The target is the gliding motility lipoprotein GldH from Bacteroidota.

Target sequence: MRIVFPFLLLAVFLSACDNTRVYEKNRDFDGRHWDVNDTTAFEFEIKDTAQRYNLYCNLRNTVSFPYARLFVNYSLEDSTGKPLQKKLVQTFLFDQETGKPQGTSGLGDIYDHRIRLMGNHRFPYAGKYNMRFEQYMRTDTLEGILAVGLRVEKAVAE

Starting minibinder sequence: QSYEELKEIFKQFLKEQDEEFDEEIFEEFIEEYLEGGNSLDESPKKIFRSYVWWYYEKYGPEQ

Backbone model:
Amino acid sequence: MRIVFPFLLLAVFLSACDNTRVYEKNRDFDGRHWDVNDTTAFEFEIKDTAQRYNLYCNLRNTVSFPYARLFVNYSLEDSTGKPLQKKLVQTFLFDQETGKPQGTSGLGDIYDHRIRLMGNHRFPYAGKYNMRFEQYMRTDTLEGILAVGLRVEKAVAE
Amino acid sequence: QSYEELKEIFKQFLKEQDEEFDEEIFEEFIEEYLEGGNSLDESPKKIFRSYVWWYYEKYGPEQ
């Protein structure tokens, strides 16, 4: 671990930086469940209205999650709390036929998902916005969801 | 709430989702919902969550 290694390591860190990420935050659920009344909110800022953005819902589940399918309702709000867009999204956490876990495997039988909400989206003003997520399952206490989050990134041209 | 009040609330929920309301599908859902022993005096949002699950199970694409 010599001076050459620190310089190489620094260059690797700079190359590994996510240059498109504008915002990414996750909220952990201490009880390992997502309650229907827990409408998790994320405040973020947009500085460039000529830029297009991709928005995702980050989700972490355990293998013990009892359903293959997940419904999440999202509400994008302006700085006054007025809804700009509300939409129900559906995704599979497990393959419906095989039961095989989907997403990216983590430690401890955990799977991470990046659920696309919007692609190439333009925001109407520079400033603050809110994203709210609501679990849209048939149970009030949704067991096996460990975290939900928002990712906002710059949409890059091919 | 009444059947008609719930129908108007469903129209609003679906419009917010950029989805069309289909009265025959709504009637089919409500009939099955009530036959399953459920009641329309639950919150409209709770009933609508049941509708979403029911709809995708009946008409949704397979994975």

None of these binders has been made or tested; all structures and binding effects are predictions.

The first variant changes binder glutamine 17 to isoleucine in helix 1 and serine 50 to histidine in helix 3. Gln17 rests on target Lys87 and Leu88 and hydrogen bonds to Asn73 and the Leu88 backbone, while Ser50 grazes target Arg138. The predicted consequence is strengthened binding. Ile17 keeps only the Lys87 contact, and His50 settles against Arg138. Binder Arg49 also gains packing with target Val36 and Met137, and binder Glu57 moves its salt bridge from target Arg138 to Arg69. Either swap could be responsible, and both enter the template, the best design so far, on which each new variant is built and judged.

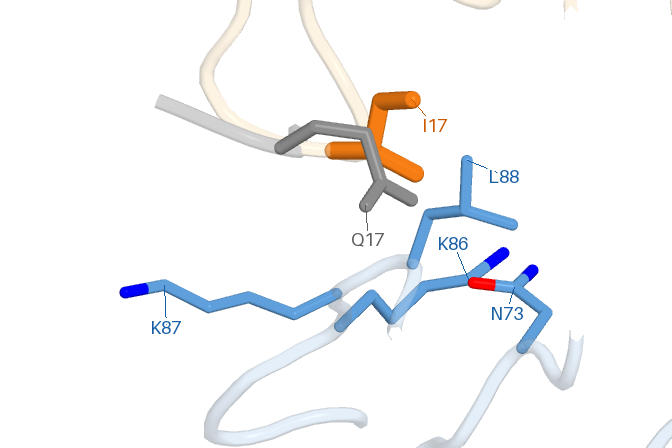
Glutamine 17 to isoleucine, with the old side chain gray, the new one orange, and target Asn73, Lys86, Lys87 and Leu88 blue. Each close-up shows one of several predicted models, with close polar atoms joined by dashes; the description keeps to bonds found in a majority of the models.

Two helix 3 swaps follow, valine 52 to isoleucine and glutamate 57 to aspartate. Val52 sits on target Phe71, Leu88 and Tyr136, and Glu57 pairs with target Arg69. Set against the template, this variant is a weaker predicted binder. Ile52 meets the same hydrophobic patch, but Asp57 hardly reaches Arg69, so the shorter acid is the likelier cause.

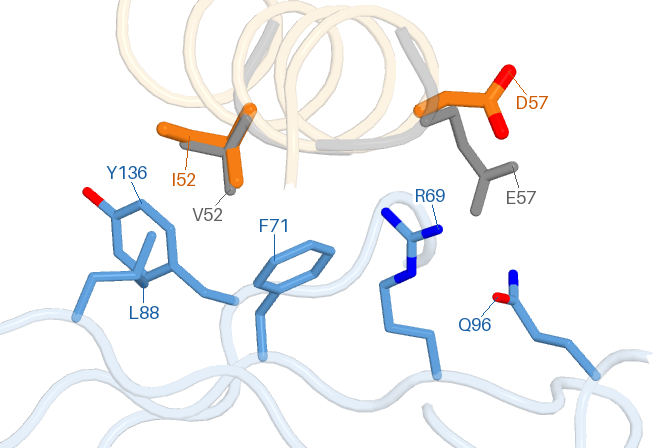
Valine 52 to isoleucine and glutamate 57 to aspartate, with target Arg69, Phe71, Leu88 and Tyr136.

Glutamate 57 to aspartate is next combined with glutamine 63 to lysine. Glu57 bridges to target Arg69, while Gln63, at the tip of the binder's tail, lies on target Phe92 and Asp95 and hydrogen bonds to the Gln96 backbone. The predicted call is that the pair reduces binding. The complex cannot be modelled reliably, so no contacts are available to explain why.

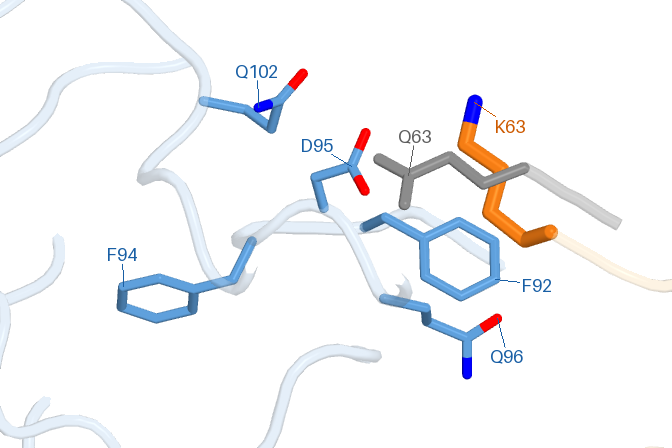
Glutamine 63 to lysine, with target Phe92, Phe94, Asp95, Gln96 and Gln102.

Glutamate 57 to aspartate alone shortens the partner of target Arg69 by one methylene. The computed consequence is weakened binding. Here Asp57 still forms the salt bridge, so the contacts do not explain the loss. Glutamate may reach the arginine with less strain.

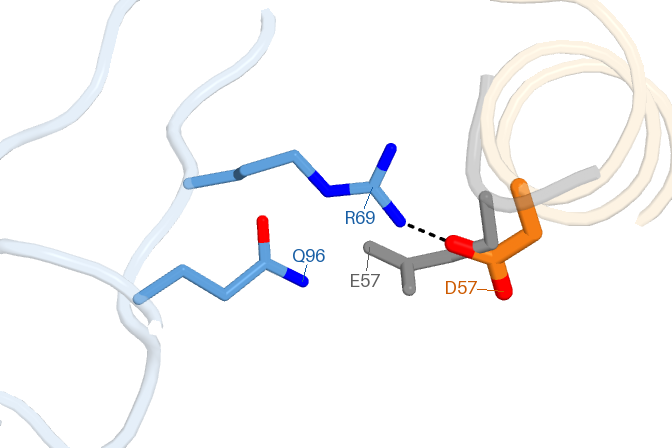
Glutamate 57 to aspartate, with target Arg69 and Gln96.

Lysine 46 to leucine replaces a helix 3 residue that forms a salt bridge with target Asp140. Compared with the template, the variant is predicted to be a far weaker binder. Its placement on the target is uncertain, but leucine cannot pair with a carboxylate, which suggests that this charge pair helps anchor the helix.

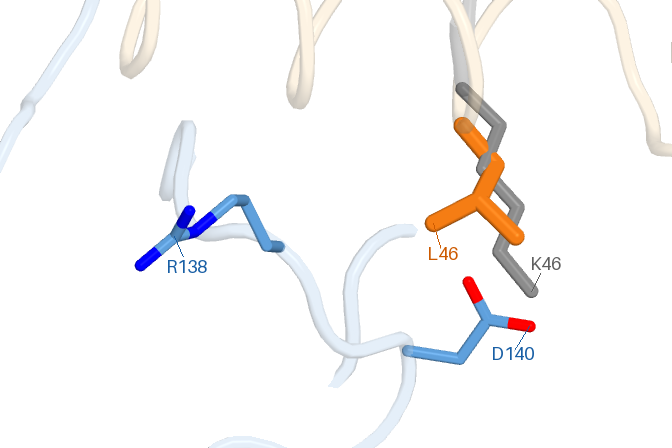
Lysine 46 to leucine, with target Arg138 and Asp140.

Phenylalanine 48 to histidine alters a helix 3 ring that leans on target Tyr136. The prediction is that it greatly enhances binding. His48 keeps the packing and adds a hydrogen bond to the tyrosine, so a polar ring probably suits this partner better than a plain hydrocarbon one. Elsewhere, binder Ile17 gains contact with target Lys86, binder Asp18 pairs with target Lys87, and binder Gln63 hydrogen bonds to the backbone of target Phe94. His48 joins the template.

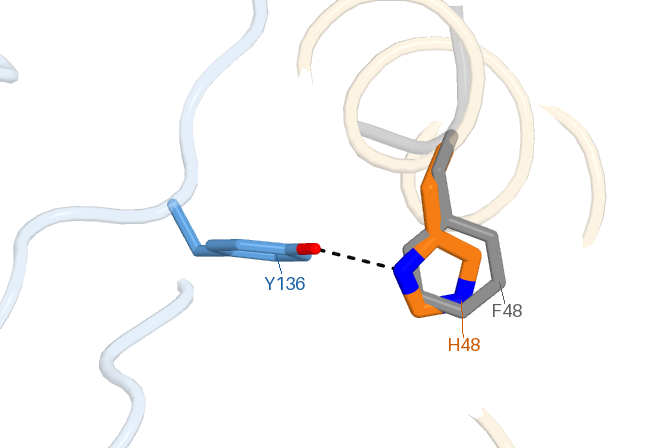
Phenylalanine 48 to histidine, with target Tyr136.

The next variant changes histidine 50 to glutamine and glutamine 63 to phenylalanine. His50 lies against target Arg138; Gln63 touches target Phe92 and Asp95 and bonds to the backbones of Phe94 and Gln96. The expected consequence is weakened binding. Gln50 still rests on Arg138, but Phe63 finds no lasting partner. The likely cost is the lost amide at position 63, whose hydrogen bonds a phenyl ring cannot reproduce.

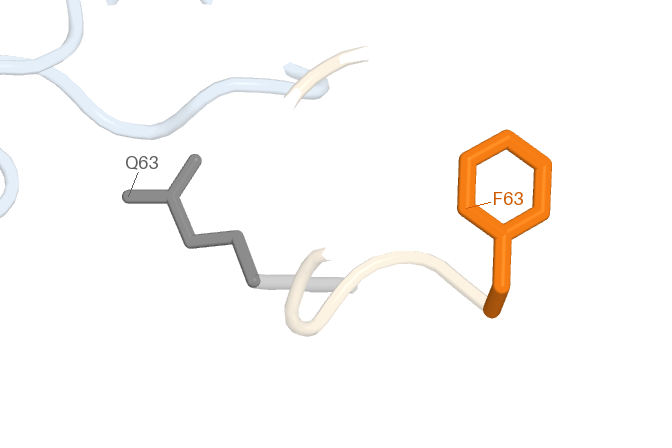
Glutamine 63 to phenylalanine, with the old binder laid onto the new pose and no target residue near enough to draw.

Isoleucine 17 to valine trims a helix 1 side chain that lies along target Lys86 and Lys87. Set against the template, the variant is a roughly equivalent predicted binder. Val17 touches both lysines, so the extra carbon appears to add little. The template keeps Ile17.

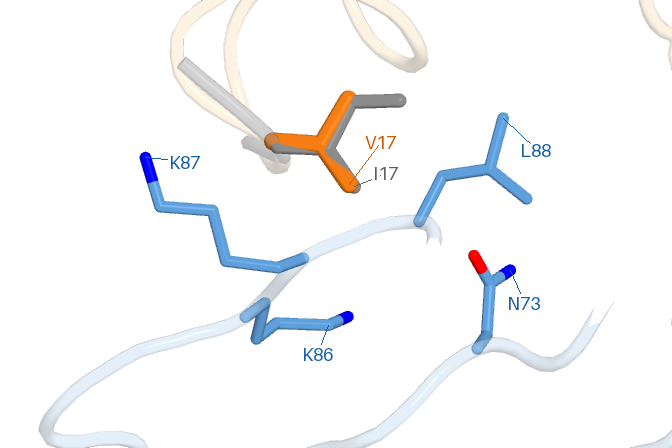
Isoleucine 17 to valine, with target Asn73, Lys86, Lys87 and Leu88.

Lysine 45 to methionine changes a helix 3 residue that pairs with target Glu134 and rests on Tyr136. The predicted call is that it does next to nothing to binding. Met45 keeps the tyrosine contact without the salt bridge, suggesting that packing matters more than charge here. The template is unchanged.

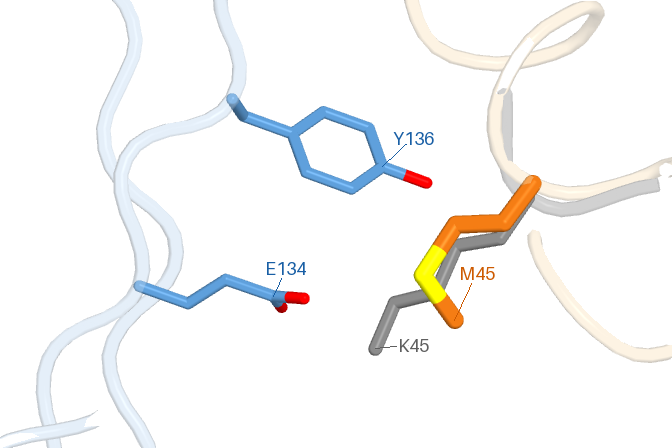
Lysine 45 to methionine, with target Glu134 and Tyr136.

Aspartate 18 to glutamate, in the loop after helix 1, comes together with lysine 45 to histidine. Asp18 pairs with target Lys87, and Lys45 engages target Glu134 and Tyr136. The modelled consequence is strengthened binding. Glu18 only skims target Gln85, Lys86 and Lys87, while His45 hydrogen bonds to Glu134 and lies against Tyr136. Both salt bridges are gone, so the contacts offer no clear explanation. A compact polar ring may fit well beside the tyrosine, but neither swap is isolated. Both enter the template.

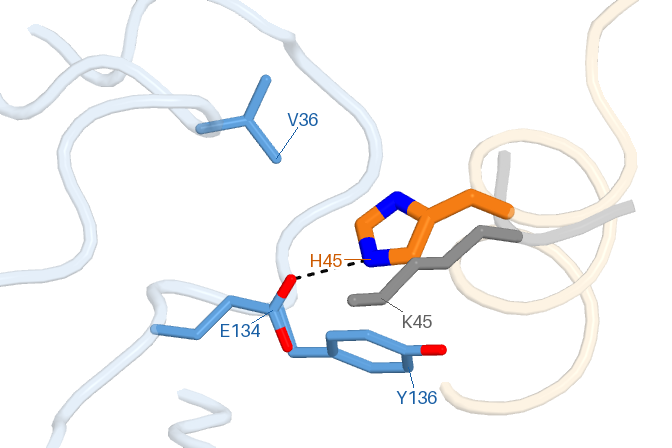
Lysine 45 to histidine, with target Val36, Glu134 and Tyr136.

Two loop swaps follow, glutamate 18 to leucine and proline 61 to serine. Glu18 lightly brushes target Gln85 through Lys87, and the Pro61 backbone hydrogen bonds to target Arg69. Beside the template, this variant is a far weaker predicted binder. Leu18 just grazes Lys86, and Ser61 holds no stable contact. Binder Gln63 also loses its hold on target Phe92, Asp95 and Gln96. Proline's rigidity may keep the tail in position, though Leu18 could share the blame.

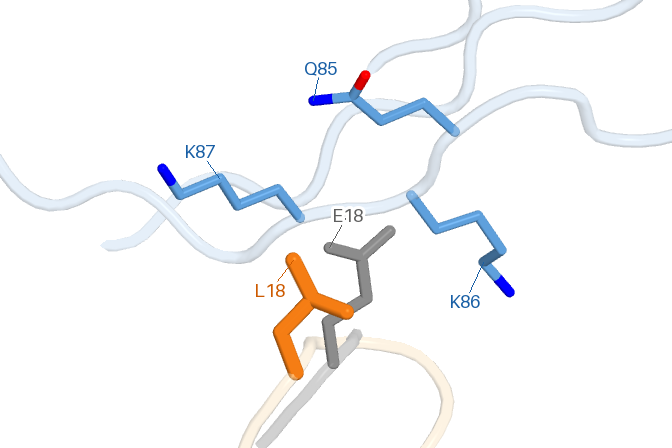
Glutamate 18 to leucine, with target Gln85, Lys86 and Lys87.

Another variant changes glutamate 16 to serine in helix 1 and glutamate 62 to proline in the tail. Glu16 forms a salt bridge with target Lys86, and Glu62 makes glancing contact with target Phe92 and Gln96. The computed call is that the pair reduces binding. Ser16 scarcely reaches Lys86, and Pro62 has no consistent partner. Binder Pro61 loses its bond to target Arg69, and binder Gln63 lifts off target Phe92 and Asp95. The missing charge pair and a reshaped tail are both plausible causes.

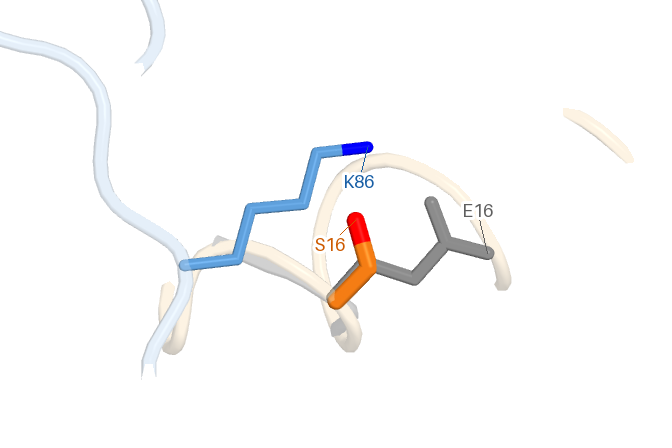
Glutamate 16 to serine, with target Lys86.

Histidine 45 to tyrosine is paired with histidine 50 to glutamate. His45 bonds to target Glu134 and touches Tyr136, while His50 rests on target Arg138. The predicted consequence is weakened binding. Glu50 keeps its packing and adds a salt bridge to Arg138, but Tyr45 retains only faint contact with Tyr136. Binder Lys46 and Pro61 lose their bonds to target Asp140 and Arg69, respectively. The bulkier ring may unseat the helix, or the new acid may draw Lys46 away.

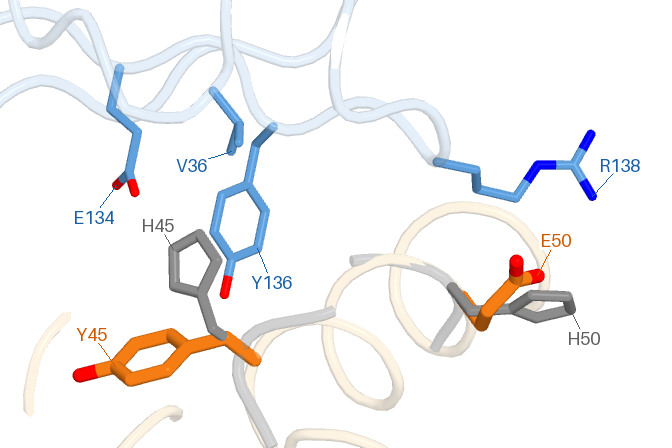
Histidine 45 to tyrosine and histidine 50 to glutamate, with target Val36, Glu134, Tyr136 and Arg138.

Next come histidine 45 to methionine and arginine 49 to tyrosine, both in helix 3. His45 engages target Glu134 and Tyr136. Arg49 lies across target Val36, Tyr136 and Met137, hydrogen bonds to the Met137 backbone and pairs with Asp140. Relative to the template, the variant is expected to be a much weaker binder. Tyr49 keeps the packing and reaches target Arg138 but makes neither polar link, and Met45 hardly meets Tyr136. Helix 1 contacts shift too: binder Glu16 loses target Lys86, and binder Ile17 trades the target lysines for Leu88 and Tyr136. Since methionine was tolerated at position 45 earlier, losing the arginine is probably the larger cost.

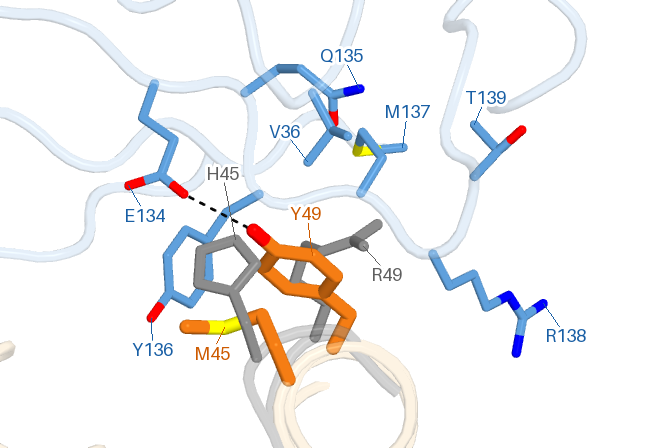
Arginine 49 to tyrosine and histidine 45 to methionine, with target Val36 and Glu134 through Thr139.

Tryptophan 53 to glutamate replaces a helix 3 ring that rests on target Phe71 and Arg138. The prediction is that it reduces binding. Glu53 touches both residues and target Met137, and gains a salt bridge to Arg138 and a hydrogen bond to its backbone. Binder His50 also bonds to Arg138. However, binder His45 loses target Glu134 and Tyr136, and binder Glu57 loses target Arg69. The new polar links apparently do not make up for these losses and for the broad indole surface.

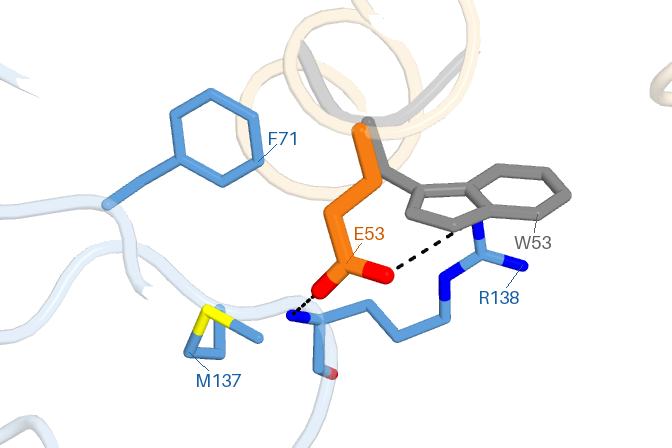
Tryptophan 53 to glutamate, with target Phe71, Met137 and Arg138.

Isoleucine 17 to glycine is combined with valine 52 to isoleucine. Ile17 lies along target Lys86 and Lys87, and Val52 covers target Phe71, Leu88 and Tyr136. The computed consequence is sharply weakened binding. Ile52 keeps the same partners, whereas Gly17 makes no persistent contact. Glycine offers no side chain and tends to destabilize helices, making it the likelier cause.

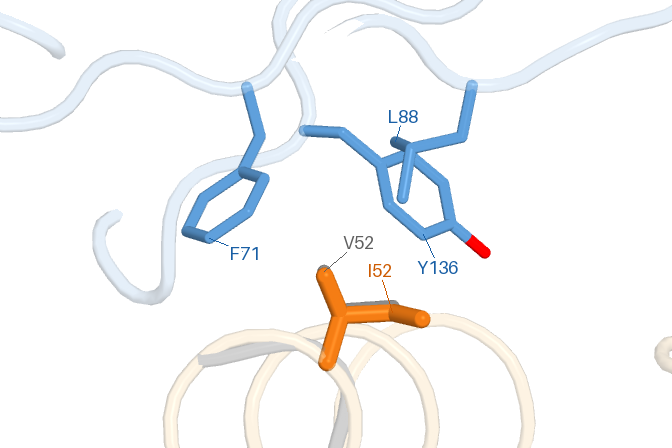
Valine 52 to isoleucine, with target Phe71, Leu88 and Tyr136.

Isoleucine 17 to glycine then appears with histidine 45 to lysine. Ile17 touches target Lys86 and Lys87, and His45 contacts target Glu134 and Tyr136. Set against the template, this variant is a far weaker predicted binder. Lys45 regains the Glu134 salt bridge and stays on Tyr136, while Gly17 merely brushes Lys86. Two large losses that share Gly17 point toward the glycine, although it is never tried alone.

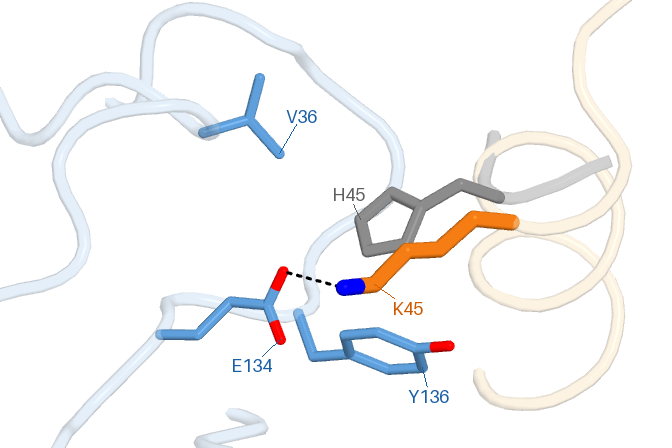
Histidine 45 to lysine, with target Val36, Glu134 and Tyr136.

Arginine 49 to phenylalanine comes with glutamate 57 to methionine. Arg49 engages target Val36, Tyr136, Met137 and Asp140, and Glu57 pairs with target Arg69. The predicted call is that the pair greatly reduces binding. No dependable bound arrangement emerges, so the new contacts are unknown. Neither replacement can form a salt bridge, which plausibly deprives helix 3 of important anchors.

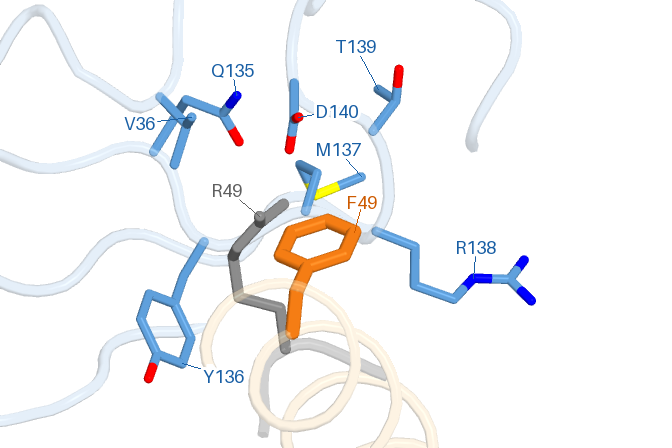
Arginine 49 to phenylalanine, with the variant laid onto the earlier design's pose beside target Val36 and Gln135 through Asp140.

The best design overall carries glutamine 17 to isoleucine, aspartate 18 to glutamate, lysine 45 to histidine, phenylalanine 48 to histidine and serine 50 to histidine. It is predicted to bind far better than the starting design, and its interface is modelled with confidence.

Final sequence: QSYEELKEIFKQFLKEIEEEFDEEIFEEFIEEYLEGGNSLDESPHKIHRHYVWWYYEKYGPEQ

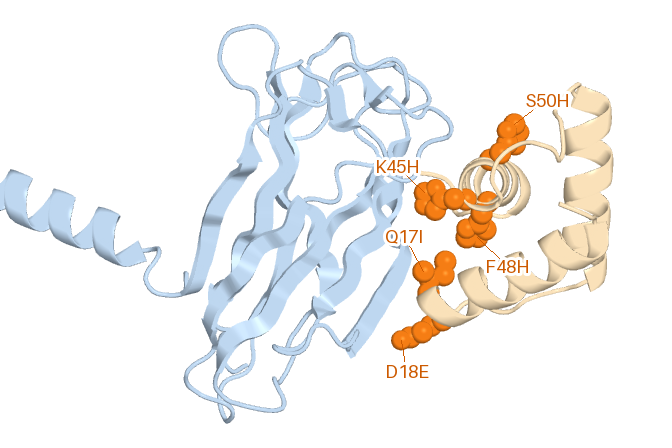
The whole final complex, with the target pale blue, the binder pale orange and the side chains that differ from the start as orange spheres.

Against GldH, the predictions favor a binder whose helix 3 combines packing with well-placed polar groups. The clearest gain is histidine at position 48, which both touches and hydrogen bonds to target Tyr136. Histidines at 45 and 50 also fit, though each arrived with another swap. Binder Lys46 and Arg49 supply positive charge for target Asp140, and binder position 57 favors glutamate over aspartate opposite target Arg69. Binder Val52, Trp53 and the never-varied Tyr56 give the patch around target Phe71 a hydrophobic cover.

Outside that helix, the predictions favor an acid at binder position 16 and isoleucine or valine at 17, facing target Lys86 and Lys87. They also favor a tail that keeps Pro61 by target Arg69 and Gln63 on the target's Phe92 to Gln96 stretch. They disfavor leucine at binder position 46 and glutamate at 53. On the less direct evidence of paired swaps, they also argue against glycine at 17, aromatic rings at 49 and changes to the tail's last three residues. An added salt bridge to target Arg138 brings no net predicted gain in variants that give up contacts elsewhere along the helix.